The target is a LysR family transcriptional regulator, or possibly a single domain of one. The site on it combines a helical face with neighboring strands and a glycine-rich loop, and the binder is an antibody Fv with a heavy and a light chain.

Target sequence: MPSLSLRIDLDPDGRVGPGKIALLEQIEAMGSISAAARAVGMSYKRAWDLVEESNRIFGKPLVSTQAGGRRGGGAELTPAGTAVVRRYRAIEEAAGKAAALHMEALQAEIDGA

Starting design: VH: QVQLQQSGPRLVRPSQTLSLTCAISGDSISSNFVKWSWIRQSPSRGLEWLGRTSVGVSRSNYYAVSVKSRITVNPDTSRNQFTLQLNSVTPEDTALYYCARFKRFDGSDSFELYWGQGTLVTVSS VL: QSALTQPASVSGSPGQSITISCTGTSSDIGGFNFVSWYQQHPDKAPKVLLYDVSRRPSGVSSRFSGSKSGNTASLTISGLQAEDQADYHCSSLTSDLLWVFGGGTKLTVL

Co-folded model of the target and the binder:
């Protein structure tokens, strides 16, 4: 079955796509940027870069972090981060519904040659 | 160290609400980055995660699709505990109920999962 | 009825290797490296054997290893021992940030 991958360009200069959103979701689920990075198959450095980029796009922290010693640090989404993820997934769902018939037809052009 | 002590009824009648409590010692319900869950186990369905709550800078709750219309997981910061409420129970809700504490750590890549002692709840008339 | 599919039972003789499968979808096992495995002896809570597909907590024997391919995760127990007789469970995270378990596998050591 075909699938939809959305990238949203926001004013003035922001791009949000499935990679950034998946990372934010994993941070929420795991409470850790390093664990989230591993879960989605990226380096810790890259995960931090994506978090910082996401913060710049929205002009506020999307992830709250705390450095930790022996007990370890962690991470969680801020209310803004939660809202961004929810809005993106809602857009993705709505777009997917609207596109379903055309996506099937597009796939049939490949199969039906 | 961290201990989860469960309490609540062992027999609940159909259509009533199942309420269980998980008291926390050696940690705080408000600890950042910790997920507090309820999980149940039955012979027919095995382990089944029911839902979680987290308390911190951003509060969040997630519930399993199978129960989300009937479940609430509430933190109680004043008593350092969290509760499960499951409405409109049926005999299919008969299970061994566990509360659990899940935490991951940046840098160390560790995985912590602590379980309560379990409470066998029978739903029967 | 379980979100993830495990065989109901497997068996092996001491010294052999056995593999337990855990099959989901692209929205859980296929999409994320968040597979955990648990060992459960009678009347006890489950114990974590592996997390993040293949990582072992401190104190877990290297006889336990994990992998995944596509939508299927696998737990392999090498050098099977009598104390390995137990129930084994898998879990994963879903794209909706929900935690799901397999139905469990009873391992019998012959």
């Amino acid at each position: 079955m075909p699938s939809l991958s959305l990238r949203i360009d926001l004013d003035p200069d922001g791009r949000v796509g499935p990679g950034k959103i998946a990372l934010l979701e994993q941070i929420e689920a795991m409470g850790s940027i390093s664990a989230a990075a591993r879960a989605v198959g990226m380096s810790y450095k890259r995960a931090w870069d994506l978090v910082e980029e996401s913060n710049r796009i929205f002009g506020k922290p999307l992830v709250s972090t705390q450095a930790g010693g022996r007990r370890g640090g962690g991470a969680e989404l801020t209310p803004a981060g939660t809202a961004v993820v929810r809005r993106y997934r809602a857009i993705e769902e709505a777009a997917g519904k609207a596109a379903a018939l055309h996506m099937e037809a597009l796939q049939a052009e490949i199969d039906g040659a | 160290q961290v201990q989860l002590q469960q309490s609540g009824p062992r027999l609940v009648r159909p259509s009533q609400t199942l309420s269980l409590t998980c008291a926390i010692s050696g940690d705080s319900i408000s600890s950042n980055f910790v997920k507090w869950s309820w999980i149940r186990q039955s012979p027919s369905r095995g382990l089944e995660w029911l839902g979680r709550t987290s308390v911190g800078v951003s509060r969040s709750n997630y519930y399993a699709v199978s129960v989300k219309s009937r479940i609430t997981v509430n933190p109680d910061t004043s008593r350092n505990q969290f509760t499960l409420q499951l409405n409109s129970v049926t005999p299919e809700d008969t299970a061994l109920y566990y509360c659990a504490r899940f935490k991951r750590f940046d840098g160390s890549d560790s995985f912590e999962l602590y379980w309560g002692q379990g409470t066998l709840v029978t739903v029967s008339s | 009825q379980s979100a993830l599919t495990q065989p109901a039972s497997v068996s092996g003789s001491p010294g052999q290797s056995i593999t337990i499968s855990c099959t989901g979808t692209s929205s859980d096992i296929g999409g994320f490296n968040f597979v955990s495995w648990y060992q459960q002896h009678p009347d006890k809570a489950p114990k974590v054997l592996l997390y993040d597909v293949s990582r072992r907590p401190s104190g877990v024997s290297s006889r336990f290893s994990g992998s995944k391919s596509g939508n299927t995760a696998s737990l392999t127990i090498s050098g099977l021992q009598a104390e390995d007789q137990a129930d084994y469970h898998c879990s994963s995270l879903t794209s909706d940030l929900l935690w799901v378990f397999g139905g469990g596998t009873k391992l019998t050591v012959l």

Every structure and every shift in binding described here is a computational prediction, with no measurement to confirm it. Numbering runs sequentially along each chain. Antibody residues are marked heavy or light, and all others belong to the target.

The starting design is the first incumbent, the design to beat. The opening variant changes light aspartate 52 to asparagine in CDR-L2, where the aspartate rests against the target's Arg38 and forms a salt bridge with it. The substitution is predicted to be strongly deleterious. No reliable pose emerges, but since asparagine keeps the shape and drops the charge, the salt bridge probably matters.

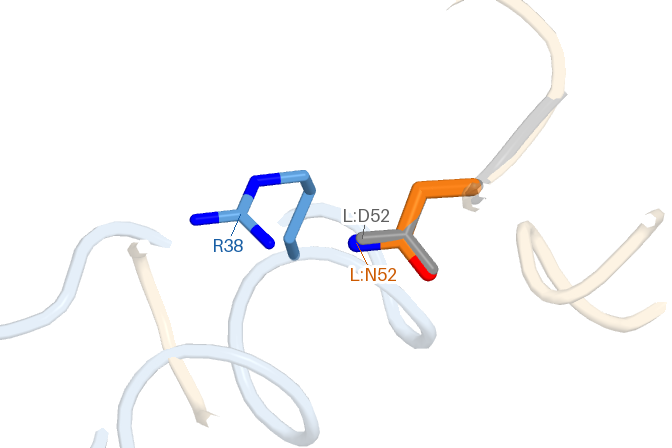
Light aspartate 52 to asparagine, overlaid on the earlier pose near Arg38, with the old side chain gray, the new one orange and target residues blue. The close-ups each come from a single predicted structure, whose polar contacts are dashed; the description keeps to bonds found in a majority of the models.

The next variant changes heavy phenylalanine 105 to proline and heavy aspartate 109 to glutamate, both in CDR-H3. The phenylalanine lies against Arg71, while the aspartate hydrogen-bonds to Ser34 and pairs with Arg38. This combination ranks worse, and its pose is too uncertain to read. Proline may distort the loop, or the longer acid may fit poorly between its partners.

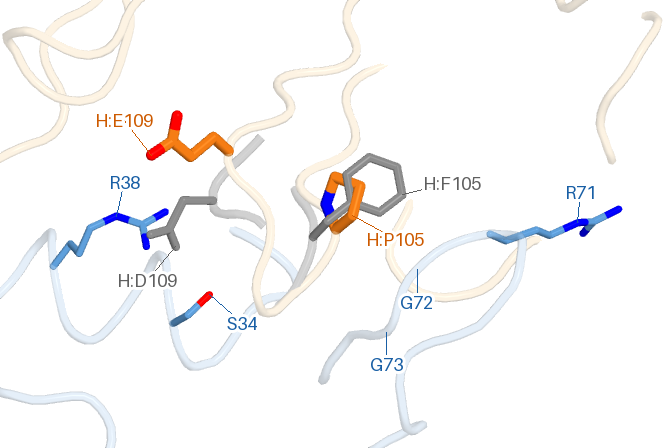
Heavy phenylalanine 105 to proline and heavy aspartate 109 to glutamate, with Ser34, Arg38 and Arg71.

Heavy phenylalanine 33 to isoleucine, in CDR-H1, comes with heavy aspartate 106 to arginine, in CDR-H3. The ring covers Gln66 and Gly74 through Glu76. The aspartate hydrogen-bonds to the Ser32 and Ser34 side chains and the backbone of Ile33 and Ser34, and its own backbone bonds to that of Gly73. In silico, the pair underperforms badly. There is no dependable pose, though a long cation seems ill suited to a niche lined with hydrogen-bond donors.

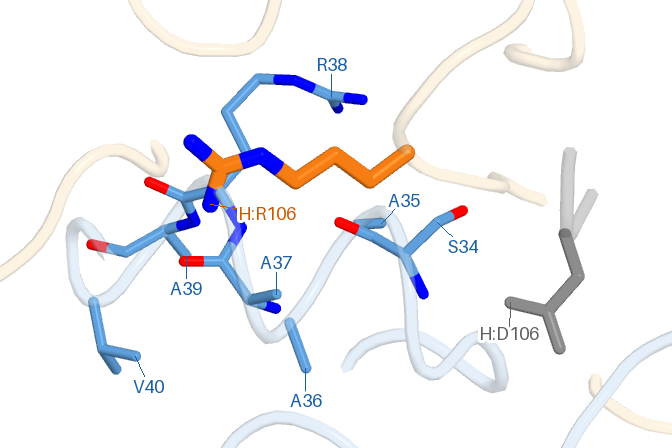
Heavy aspartate 106 to arginine, overlaid on the earlier pose beside Ser34 through Val40.

Another variant combines heavy lysine 35 to glutamate with heavy aspartate 106 to glycine. The CDR-H1 lysine donates a hydrogen bond to the Glu28 backbone, and the aspartate holds the serine niche just described. The result is predicted to be very harmful, again without a trustworthy pose. Either substitution could be responsible: glutamate cannot stand in as a donor, and glycine offers the serines no side chain.

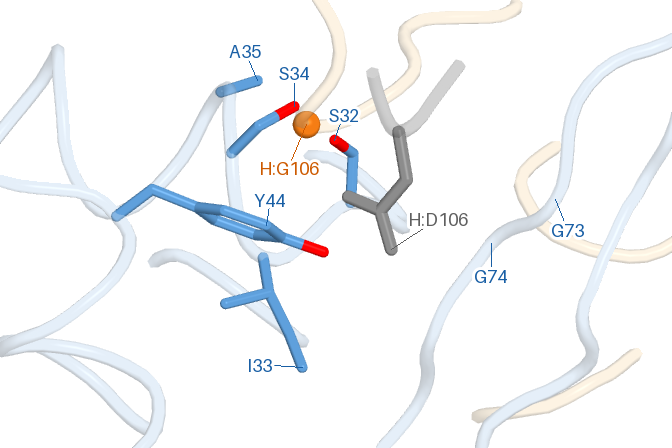
Heavy aspartate 106 to glycine, overlaid on the earlier pose among Ser32, Ile33, Ser34 and Gly73.

In CDR-H2, heavy valine 57 to leucine alters a residue that touches Ser64 and Glu76 and bonds to the latter through its backbone. The substitution is predicted to be beneficial, and this variant becomes the incumbent. Leucine keeps the Glu76 contacts and trades Ser64 for Thr78. Nearby, heavy Tyr62 gains a hydrogen bond to Glu28, while heavy Ser58 loses one to the Leu77 backbone. The longer side chain may simply sit better along this strand.

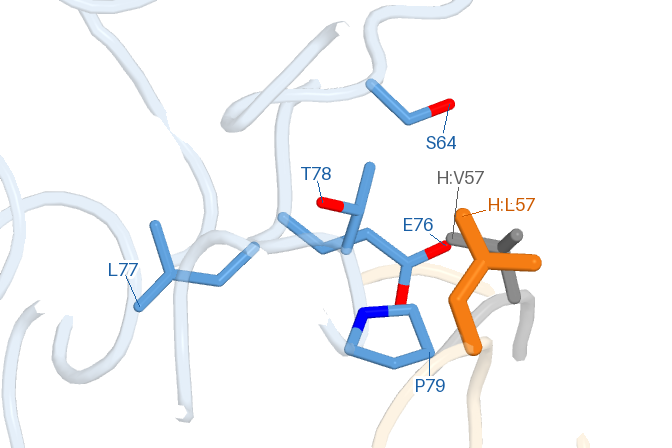
Heavy valine 57 to leucine, with Ser64, Glu76 and Thr78.

On that background come heavy asparagine 32 to arginine, in CDR-H1, and light aspartate 96 to asparagine, in CDR-L3. The heavy asparagine hydrogen-bonds to Gln66, whereas the light aspartate has no lasting contact. The variant outperforms the incumbent in silico, and both substitutions carry forward. Arginine hydrogen-bonds to Ser64 and lies along Glu76 in a salt bridge, and heavy Asp106 picks up a bond to Tyr44. The new charge pair is the likeliest explanation, since light Asn96 stays unengaged, but neither substitution is tested alone.

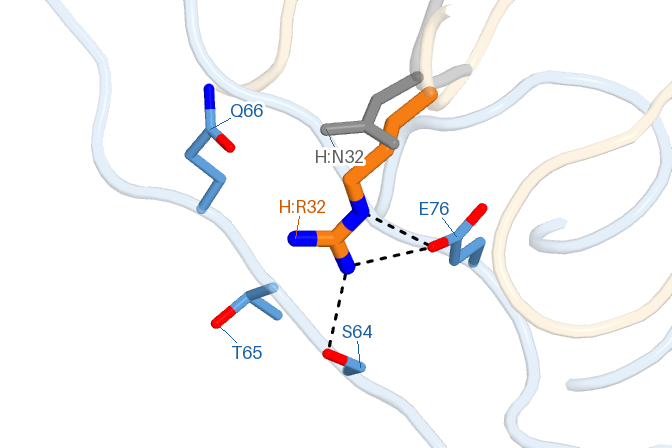
Heavy asparagine 32 to arginine, with Ser64, Gln66 and Glu76.

Light leucine 93 to phenylalanine enlarges a CDR-L3 residue that only grazes Gln26 and Met30. It ranks worse. The ring settles against Met30, but heavy Asp106 loses its Tyr44 bond and light Phe32 loses contact with Val40, suggesting that the extra bulk nudges other parts of the interface out of place.

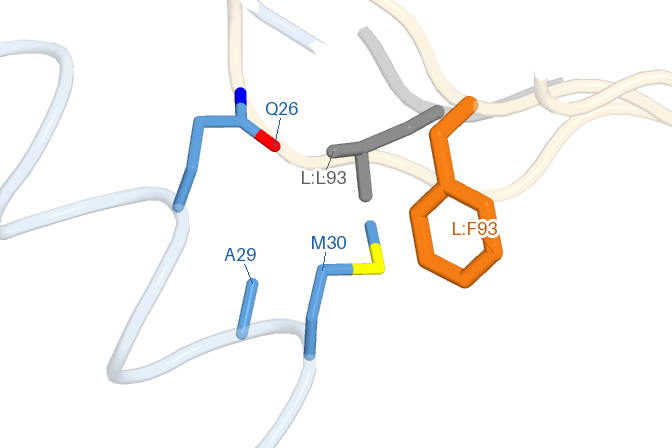
Light leucine 93 to phenylalanine, with Gln26, Ala29 and Met30.

Back in CDR-H3, heavy lysine 103 to arginine is paired with heavy arginine 104 to tyrosine. The lysine just brushes Arg71, and the original arginine leans on Met30 and Ala35, close to the like charge of Arg38. Together the substitutions are predicted to boost binding, and both join the incumbent.

Heavy Arg103 now hydrogen-bonds to the backbone of Arg71, Gly72 and Gly73, while heavy Tyr104 keeps the Met30 and Ala35 contacts without a positive charge. Gripping the loop, easing repulsion or both may outweigh what is lost: a salt bridge from heavy Lys35 to Glu28, and hydrogen bonds from heavy Asp106 to Tyr44 and heavy Gly107 to Ser34.

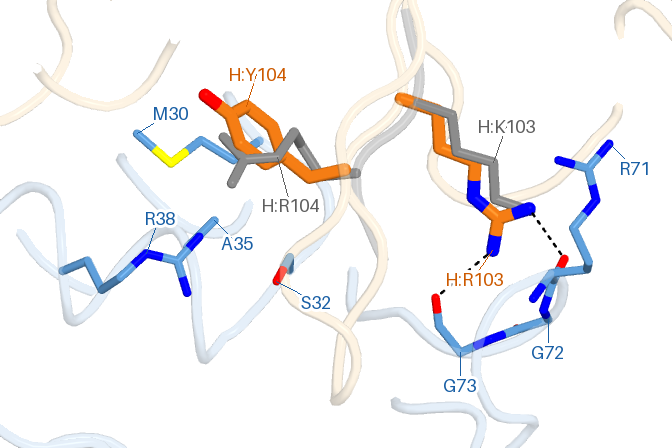
Heavy lysine 103 to arginine and heavy arginine 104 to tyrosine, with Met30, Ala35, Arg38 and Arg71 through Gly73.

Next, heavy phenylalanine 33 to histidine accompanies heavy leucine 57 to glycine. The phenylalanine now spans Gly31, Gln66 and Gly74 through Glu76, and the leucine meets Glu76 and Thr78. This variant ranks far worse. Histidine retains the ring's contacts and adds hydrogen bonds to Gln66, Glu76 and the Ala75 backbone, but glycine hardly reaches Glu76. Losing the leucine's packing may be the main cost, although burying a more polar ring could also contribute.

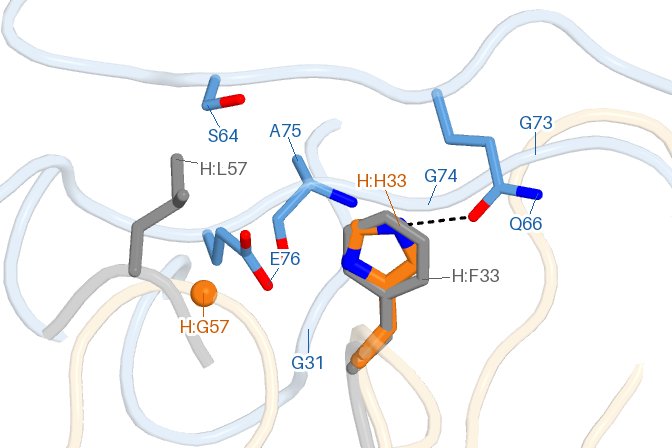
Heavy phenylalanine 33 to histidine and heavy leucine 57 to glycine, with Gly31, Gln66 and Gly74 through Glu76.

Heavy arginine 32 to aspartate is tried with light arginine 55 to leucine, in CDR-L2. The heavy arginine engages Ser64 and Glu76, and the light one lies against Arg38 despite their shared charge. The pair is predicted to diminish binding sharply. Leucine still touches Arg38, but the aspartate puts a negative charge beside Glu76. Heavy Arg103 also lets go of Arg71 and Gly72, while heavy Asp106 gains contact with Ile33. Turning a salt bridge into a repulsion is a plausible cause, though the leucine's share is unknown.

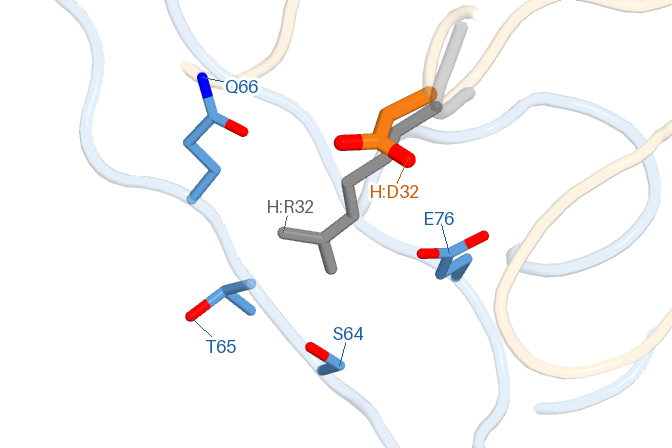
Heavy arginine 32 to aspartate, with Ser64, Gln66 and Glu76.

Heavy phenylalanine 33 to threonine, on its own, replaces the ring that stretches from Gly31 across to Gln66 and Glu76. The prediction is that it is deleterious. Threonine keeps Gly31, Gly74 and Ala75 but misses Gln66 and Glu76, and heavy Arg103 loses its bonds to the loop. New contacts from heavy Arg32 to Gln66, heavy Lys35 to Glu28 and heavy Ser108 to Arg71 do not compensate. This patch appears to prefer a broad, flat side chain.

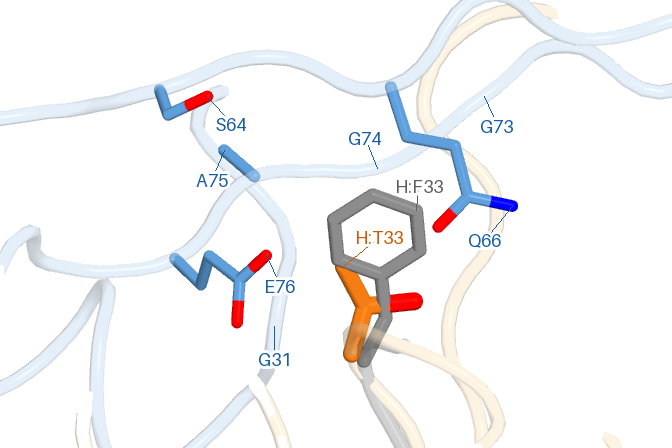
Heavy phenylalanine 33 to threonine, with Gly31, Gln66 and Gly74 through Glu76.

The following variant joins heavy aspartate 106 to threonine with light phenylalanine 32 to serine, in CDR-L1. The aspartate occupies the serine niche, and the phenylalanine rests on Gln26 and Val40. It underperforms by a wide margin in silico. Threonine keeps only a bond to Ser32, the new serine has no stable partner, and light Asn33 slips off Ala39. Gains elsewhere, including a bond from heavy Tyr104 to Arg38, apparently cannot offset the losses in both chains.

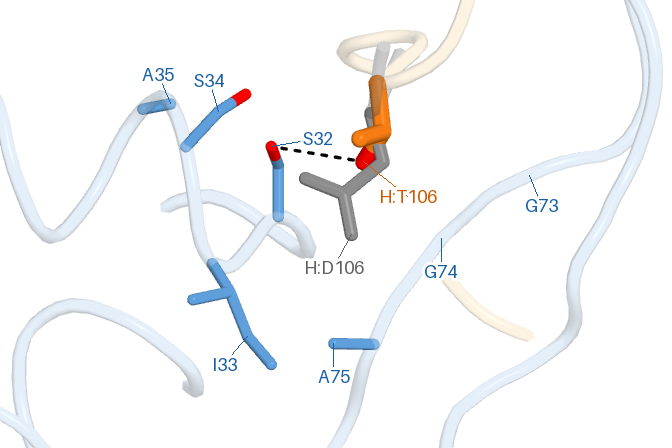
Heavy aspartate 106 to threonine, with Ser32, Ile33, Ser34 and Gly73.

Heavy arginine 103 to lysine and heavy aspartate 106 to glutamate each preserve a charge, at positions that bond to the glycine-rich loop and the serine niche respectively. The combination is predicted to be neutral, so the incumbent stays. Lysine makes no persistent contact. Glutamate keeps the bonds to Ser32 and the backbone of Ile33, Ser34 and Gly73, and swaps the Ser34 side chain for Tyr44. The niche seems to accept either acid. The arginine's loop bonds may be worth little, or the glutamate may be making up for them.

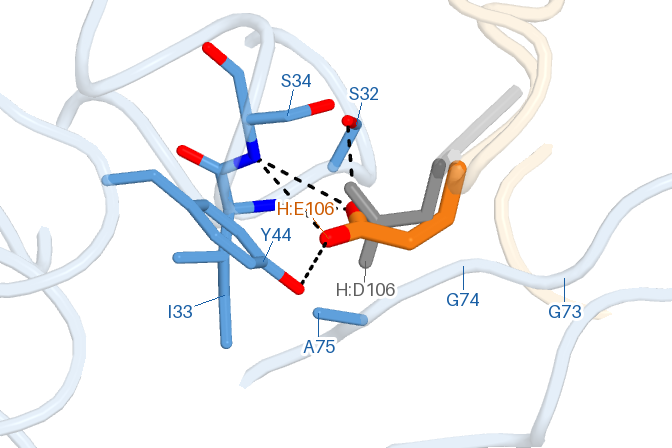
Heavy aspartate 106 to glutamate, with Ser32, Ile33, Ser34, Tyr44 and Gly73.

Heavy aspartate 106 to leucine, made alone, puts a similarly branched hydrocarbon where the acid bonds to Ser32, Ile33 and Ser34. It is predicted to be severely harmful. Leucine still touches Gly73 and Gly74, but every hydrogen bond from this position to the target disappears, and a restored salt bridge from heavy Lys35 to Glu28 brings no rescue. This is the cleanest sign that the niche needs the carboxylate's chemistry, and that shape alone will not do.

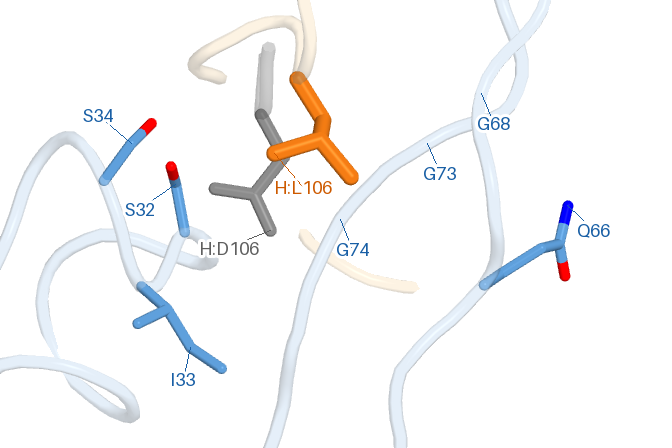
Heavy aspartate 106 to leucine, with Ser32, Ile33, Ser34, Gly73 and Gly74.

Light arginine 55 to aspartate reverses the charge of a residue lying against Arg38. The variant ranks worse. No salt bridge forms, and the aspartate makes no consistent contact at all. Light Asn33 gives up its packing against Ala39 to light Phe32, and heavy Asp106 gains contact with Ile33. Aspartate is probably too short to take advantage of the opposite charge.

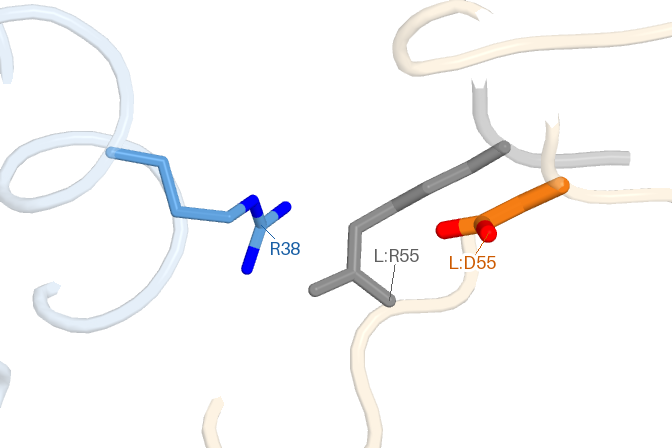
Light arginine 55 to aspartate, with Arg38.

Within CDR-H3, heavy aspartate 109 to serine is combined with heavy glutamate 112 to arginine. The aspartate links Ser34 and Arg38, while the glutamate has no regular partner on the target. These substitutions are predicted to diminish binding. Serine hydrogen-bonds to Arg38 but gives up the salt bridge and the Ser34 bond. The arginine stays unengaged, and heavy Lys35 regains its salt bridge with Glu28. Removing an acid next to Arg38 is the likely cost, though an indirect effect of the arginine remains possible.

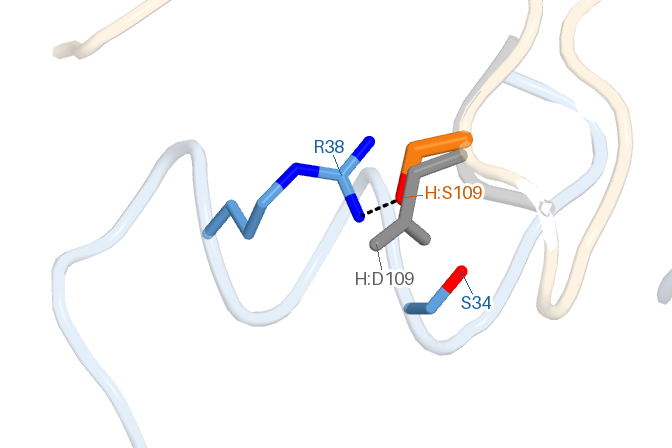
Heavy aspartate 109 to serine, with Ser34 and Arg38.

The best design overall carries heavy asparagine 32 to arginine, heavy valine 57 to leucine, heavy lysine 103 to arginine, heavy arginine 104 to tyrosine and light aspartate 96 to asparagine. It ranks far better than the start, and its interface is predicted with moderate confidence.

Final design: VH: QVQLQQSGPRLVRPSQTLSLTCAISGDSISSRFVKWSWIRQSPSRGLEWLGRTSVGLSRSNYYAVSVKSRITVNPDTSRNQFTLQLNSVTPEDTALYYCARFRYFDGSDSFELYWGQGTLVTVSS VL: QSALTQPASVSGSPGQSITISCTGTSSDIGGFNFVSWYQQHPDKAPKVLLYDVSRRPSGVSSRFSGSKSGNTASLTISGLQAEDQADYHCSSLTSNLLWVFGGGTKLTVL

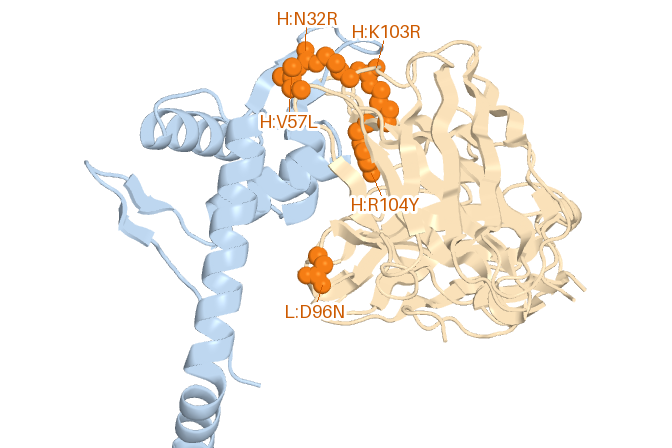
The whole final complex, with the target pale blue, the binder pale orange and the side chains that differ from the start as orange spheres.

Against this target, the predictions favor an acid at heavy 106, aspartate or apparently glutamate, to accept hydrogen bonds from Ser32 through Ser34. Around Arg38 they favor aspartate at light 52 and probably at heavy 109. Along the strands they prefer a broad ring at heavy 33 and a hydrophobic side chain with leucine's reach at heavy 57. With less certainty, because the evidence comes from paired substitutions, they also favor arginine at heavy 32 facing Glu76, an uncharged aromatic at heavy 104 over Met30 and Ala35, and a ring at light 32. Arginine at heavy 103 can grip the glycine-rich loop but may be replaceable.

The predictions argue against removing those acids, placing a negative charge beside Glu76, shrinking heavy 33 or heavy 57, and adding bulk at light 93. They also discourage aspartate at light 55, where a complementary charge seems to be of little use without the length to reach Arg38.